# Reading a minibinder interface on ATP synthase assembly factor 1

The target is ATP synthase mitochondrial F1 complex assembly factor 1 from Pentapetalae, possibly just one domain of it. Its site combines strands, flanking helices and loops, which a 63-residue binder meets mainly with one strand and its second helix.

Target sequence: MKAKLYHLLEHRASECRYFVIPLWRGSGYTTMFIQGLEDYKARGTQAAPYFTVSFYTEFAESKDLVLIRGDVVFTSKLTDSEAKWLLEAAQSFYLNDARYKLVERFNRQTHDFEFKDVLQVLDMPIL

Starting binder: MLKFRIYPVHDGLEYLYYSKASKKAILEAFSKVAEAFKRFLEGEISYEEYEEEAERIIEEALQ

All structures and outcomes here are computed, not measured. Binder residues are identified by position, while labels such as Y6 always mean target residues.

## Trial 1: L to I at position 13

Q: This first-helix leucine only grazes T31. What is the substitution's predicted effect on binding?

A: Negative. Isoleucine makes no lasting target contact. Its branched side chain may suit the helix less well, but the contacts offer no clear explanation.

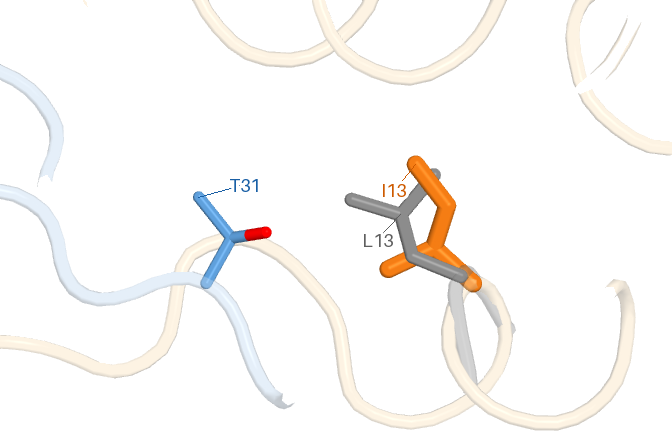
L to I at position 13 near T31, with the old side chain gray, the new orange and target residues blue. Here and below, any dashes link polar atoms that lie close in one sampled model; a bond that most other predictions lack is treated as absent in the text.

## Trial 2: L to D at position 2, K to N at 3

Q: The loop leucine rests against Y6, L9, E10 and F55. The strand lysine touches T52 and pairs backbones with L37. Is this variant a predicted upgrade or downgrade?

A: A large downgrade. Asparagine keeps the pairing, but aspartate leaves the leucine's patch. A negative charge probably suits that largely hydrophobic spot poorly, though either substitution could contribute.

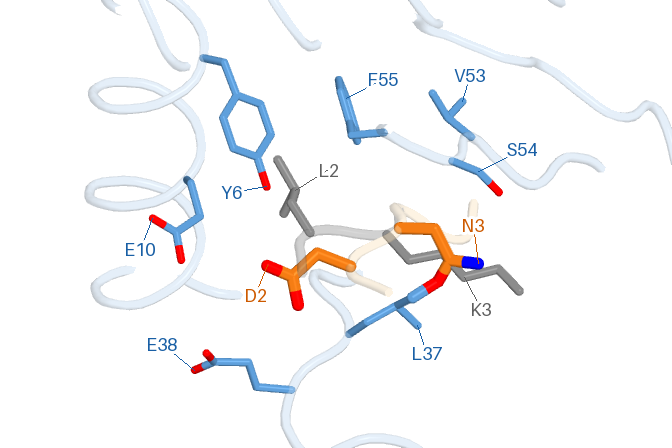
L to D at 2 and K to N at 3, with Y6, E10, L37 and F55.

## Trial 3: L to I at position 2, Y to F at 47

Q: The same leucine changes, along with a third-helix tyrosine lying against Q46. Is the variant expected to lose affinity?

A: Yes, predicted affinity drops. Phenylalanine still meets Q46, while isoleucine keeps Y6 and E10 but loses L9. Shape may matter at position 2, although this pair cannot prove it.

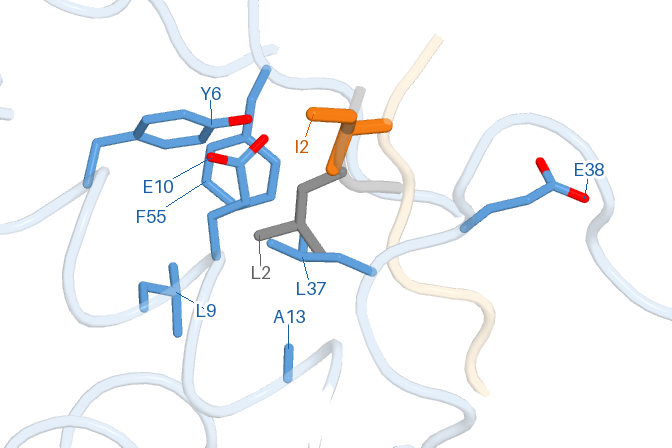
L to I at 2, with Y6, L9, E10 and F55.

## Trial 4: L to Y at position 2, R to L at 5, Y to R at 7, G to Y at 43

Q: Besides the leucine, these replace a strand arginine hydrogen-bonded to Q35 and E38, a strand tyrosine covering Q35, A47, A48 and P49, and a loop glycine without steady contacts. How does modelled recognition change?

A: It worsens. Position 5 gains packing and position 43 reaches R43, but position 2 loses L9 and E10. Arginine at 7 bonds to Q46 yet packs only against A47. Lost aromatic coverage is one possible cause.

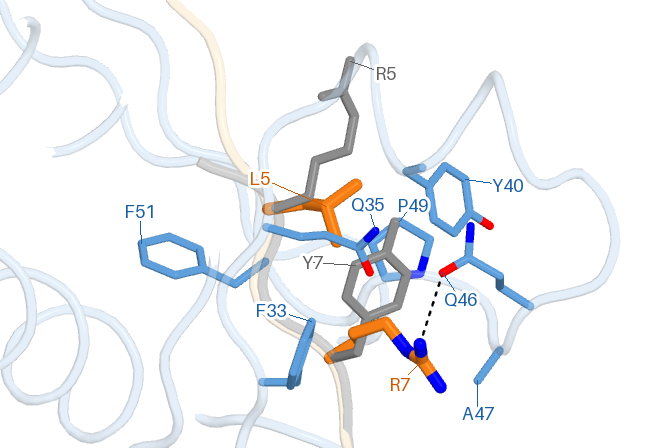
Y to R at 7 and R to L at 5, with Q35, Q46, A47 and P49.

## Trial 5: S to R at position 31

Q: This second-helix serine hydrogen-bonds to the backbone of F115. Is the variant predicted to bind worse than the running best?

A: Yes, it is worse. Arginine lies against F113 and gives up the bond. A short polar side chain probably fits better so near the target's backbone.

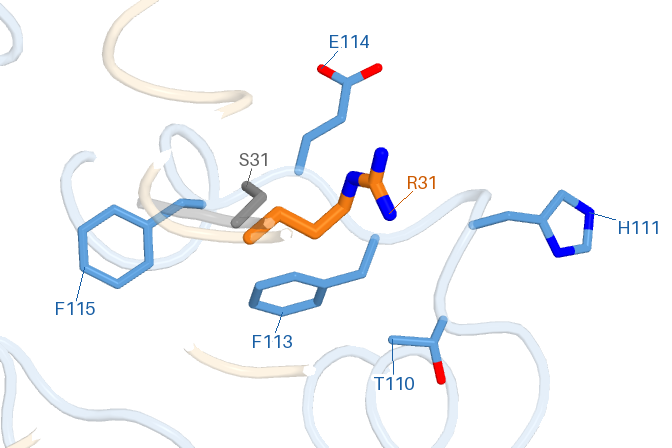
S to R at 31, with F113 and F115.

## Trial 6: K to Y at position 3

Q: The lysine pairs backbones with L37 and touches T52. What is the predicted effect on binding?

A: Neutral, so lysine stays. Tyrosine keeps the pairing and spreads over L37, Y40, T52, V53 and S54. Losses elsewhere, including position 4's contact with L9, may offset this.

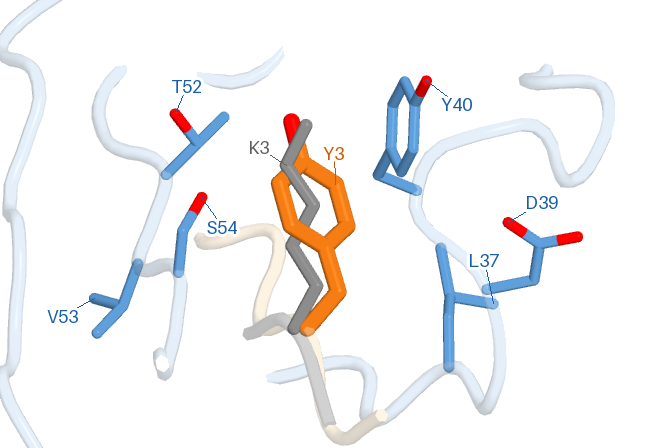
K to Y at 3, with L37, Y40, T52 and S54.

## Trial 7: L to A at position 2

Q: Now the leucine on Y6, L9, E10 and F55 changes alone. Do the predictions show an upgrade or a downgrade?

A: A downgrade. Alanine touches L37 and pairs backbones with F55 but no longer fills the patch. This isolates position 2 and suggests that leucine's fit matters.

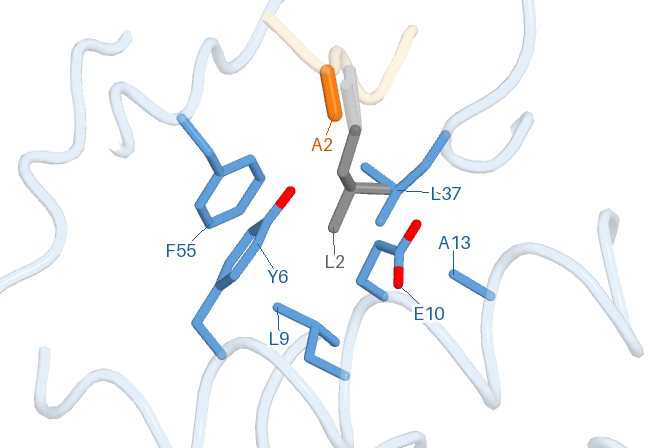
L to A at 2, with Y6, L9, L37 and F55.

## Trial 8: P to F at position 8, K to Y at 38

Q: The strand proline sits against Y50, and the second-helix lysine against Y18, F33 and F106. Does predicted affinity fall?

A: Yes, sharply. Phenylalanine adds T30, but tyrosine loses F33, and position 34 loses F106. The rings may crowd the interface, though their effects cannot be separated.

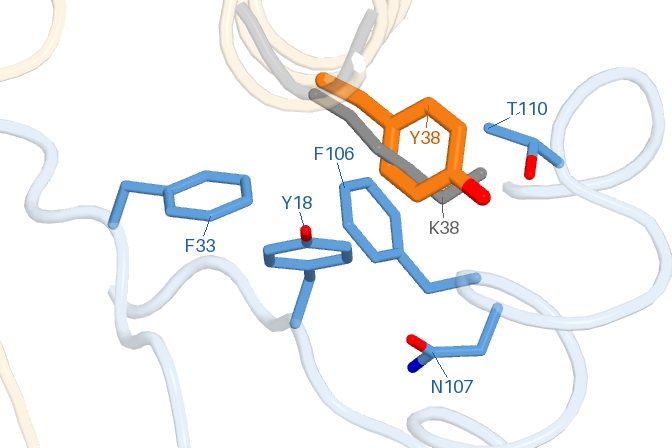
K to Y at 38, with Y18, F33 and F106.

## Trial 9: L to H at position 2, K to N at 3, Y to K at 18 and 47

Q: Positions 2 and 3 still hold their original contacts, while the helical tyrosines hydrogen-bond to S27 and touch Q46, respectively. What happens to modelled recognition?

A: It deteriorates. Histidine leaves the leucine's patch, asparagine trades the L37 pairing for a bond to S54, and both new lysines barely reach the target. Any of these losses could matter.

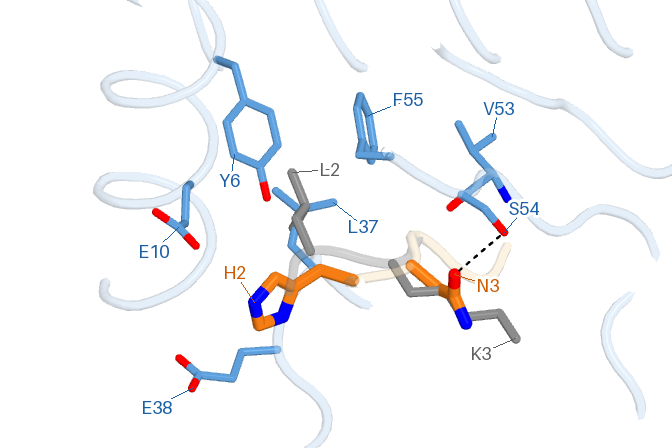
L to H at 2 and K to N at 3, with Y6, L37, S54 and F55.

## Trial 10: L to K at position 41

Q: This second-helix leucine leans on Y18 and F33. Is the variant predicted to bind worse than the running best?

A: No, it is better and becomes the running best. Lysine keeps both contacts and adds hydrogen bonds to Q35 and Q46. Its carbon chain probably stands in for leucine while its tip reaches polar partners.

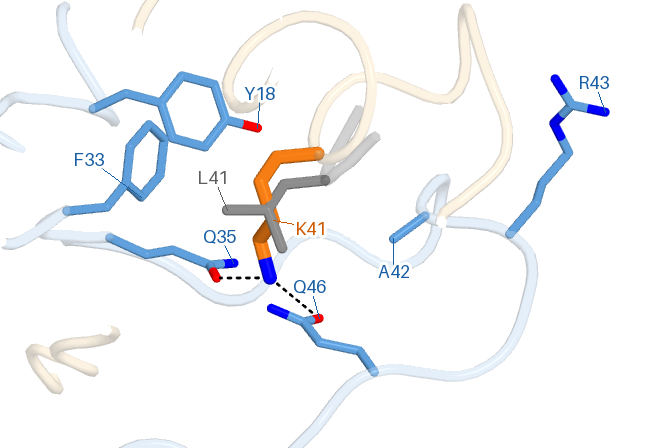
L to K at 41, with Y18, F33, Q35 and Q46.

## Trial 11: E to K at position 35, K to F at 41

Q: The second-helix glutamate touches T110, and the new lysine holds Y18, F33, Q35 and Q46. What is the predicted effect on binding?

A: Positive, and both substitutions carry forward. Lysine at 35 bonds to the backbones of T110, H111 and F113, whose carbonyls plausibly welcome a positive charge. Phenylalanine packs against Y18 and Y40, so hydrogen bonds from position 41 appear dispensable. Neither substitution earns sole credit.

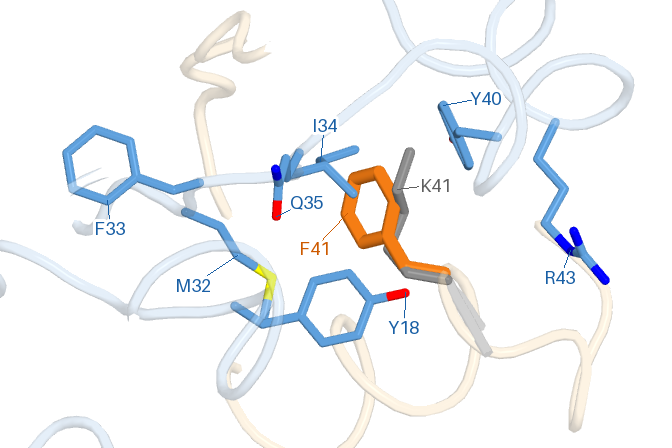
K to F at 41, with Y18, F33 and Y40.

## Trial 12: Y to R at position 18, F to Y at 40

Q: The tyrosine now just brushes S27, and the second-helix phenylalanine rests on R43. Is this a predicted upgrade or downgrade?

A: Neither; it is a sideways move, and is not kept. Arginine stays peripheral, while tyrosine exchanges the R43 contact for a bond to Q46's backbone, perhaps an even trade.

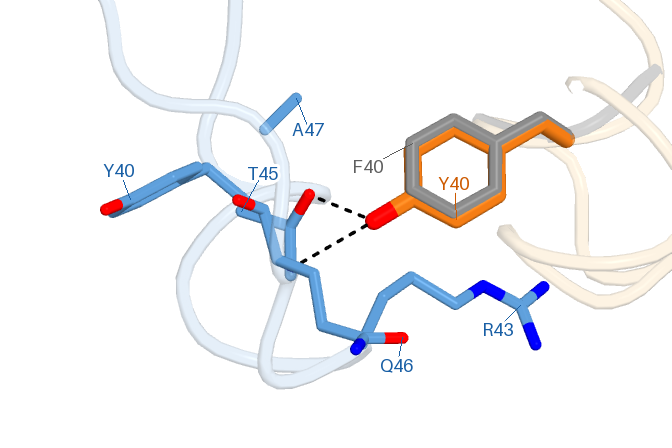
F to Y at 40, with R43 and Q46.

## Trial 13: I to E at position 6, F to M at 41

Q: The strand isoleucine pairs backbones with Y50 and F51 and packs against F51 and L86. The phenylalanine meets Y18 and Y40. Is affinity expected to fall?

A: Yes, predicted affinity is lost. Methionine touches Y18 and F33, while glutamate loses the pairing and lies against M32 and Y50. Charge at a hydrophobic position is the likelier cause, though not isolated.

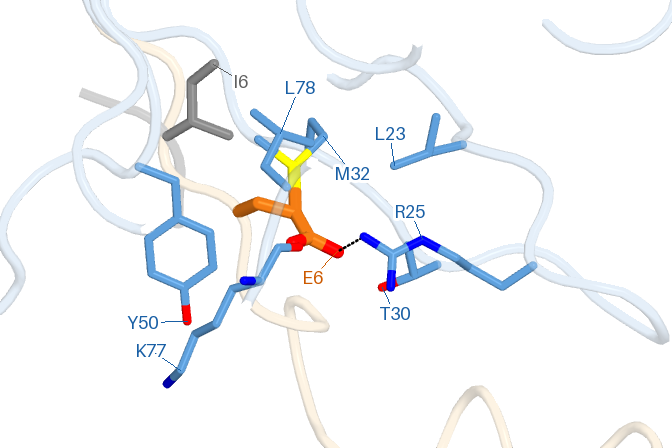
I to E at 6, with M32 and Y50 and the old binder overlaid on the new pose.

## Trial 14: L to Y at position 2, R to W at 5, Y to V at 7, F to V at 37

Q: The leucine fills its usual patch and the tyrosine covers A47, A48 and P49. The arginine and the second-helix phenylalanine now make little or no contact. How does modelled recognition respond?

A: It worsens. Tryptophan packs broadly and both valines reach F33, but position 2 loses L9 and position 7 loses A48. Those losses may outweigh the gains.

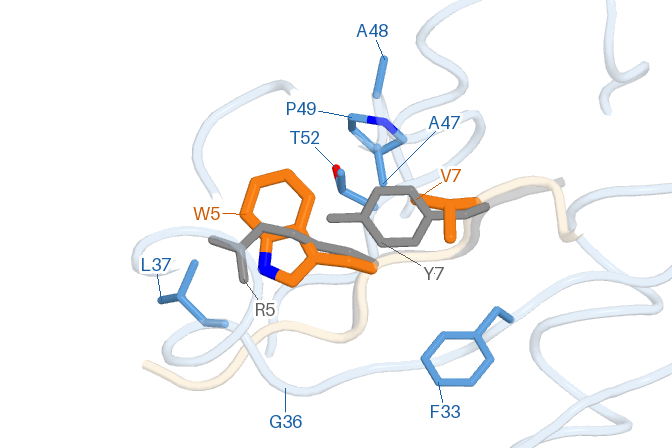
R to W at 5 and Y to V at 7, with F33, L37, A48 and P49.

## Trial 15: F to L at position 4, Y to F at 17, I to K at 26, F to Y at 40

Q: The strand phenylalanine touches L9, V53 and F55, and the first-helix tyrosine S27, G28 and L127. On the second helix, position 26 meets L127 and position 40 meets R43. Is predicted binding worse than for the running best?

A: No, it is better, and all four carry forward. Leucine keeps V53 and F55, position 17 trades S27 for Y29, and lysine only skims L127. Tyrosine at 40 bonds to T45 and Q46's backbone. That may help, but it brought no net gain in trial 12, so credit remains uncertain.

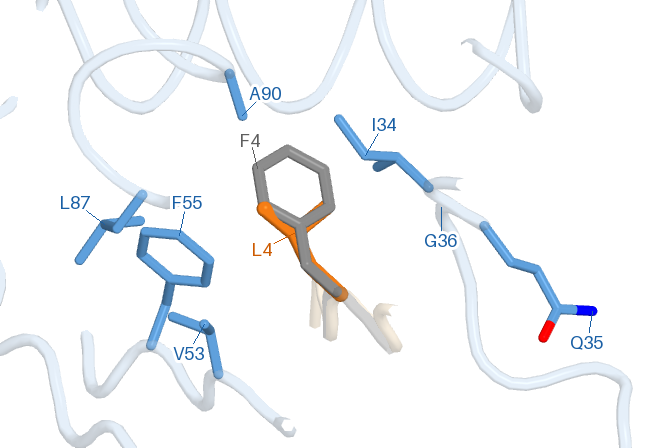
F to L at 4, with V53 and F55.

## Trial 16: K to R at position 23

Q: This second-helix lysine bonds to I126's backbone and lies against I126 and L127. What is the predicted effect on binding?

A: Neutral, and lysine stays. Arginine makes the same contacts, suggesting that either long, positive side chain serves.

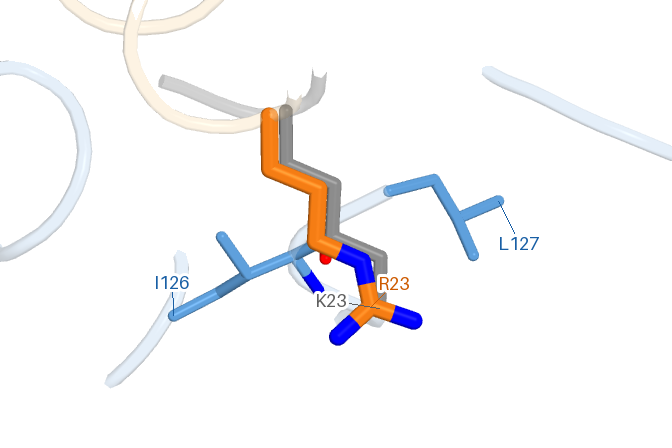
K to R at 23, with I126 and L127.

## What this target wants

The best design comes from trial 15. It has a confidently modelled interface and is predicted to bind far better than the start.

Final binder: MLKLRIYPVHDGLEYLFYSKASKKAKLEAFSKVAKAFKRYFEGEISYEEYEEEAERIIEEALQ

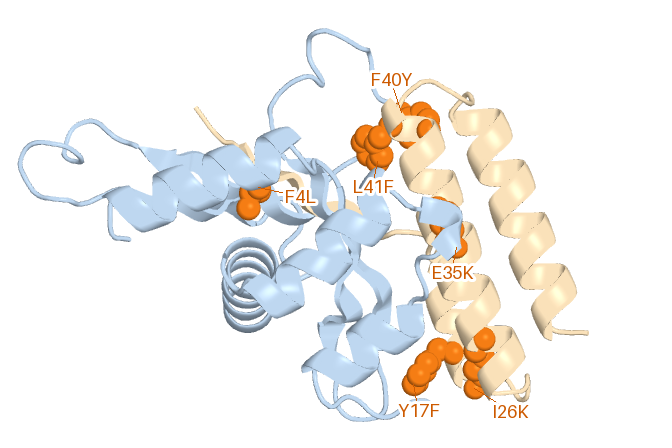
The final complex, with the target pale blue, the binder pale orange and changed side chains as orange spheres.

The predictions favor backbone pairing along positions 3 to 9, with leucine at 2, hydrophobic side chains at 4 and 6, and tyrosine at 7. On the second helix they favor serine at 31 and lysine at 35 facing the target's backbone, lysine retained at 38, and a side chain at 41 that packs against Y18. Lysine or arginine suits position 23.

They disfavor replacing leucine at 2 or putting arginine at 31 and, less certainly, charge at 6 or rings at 8 and 38 together. Extra contacts alone do not ensure better predicted binding.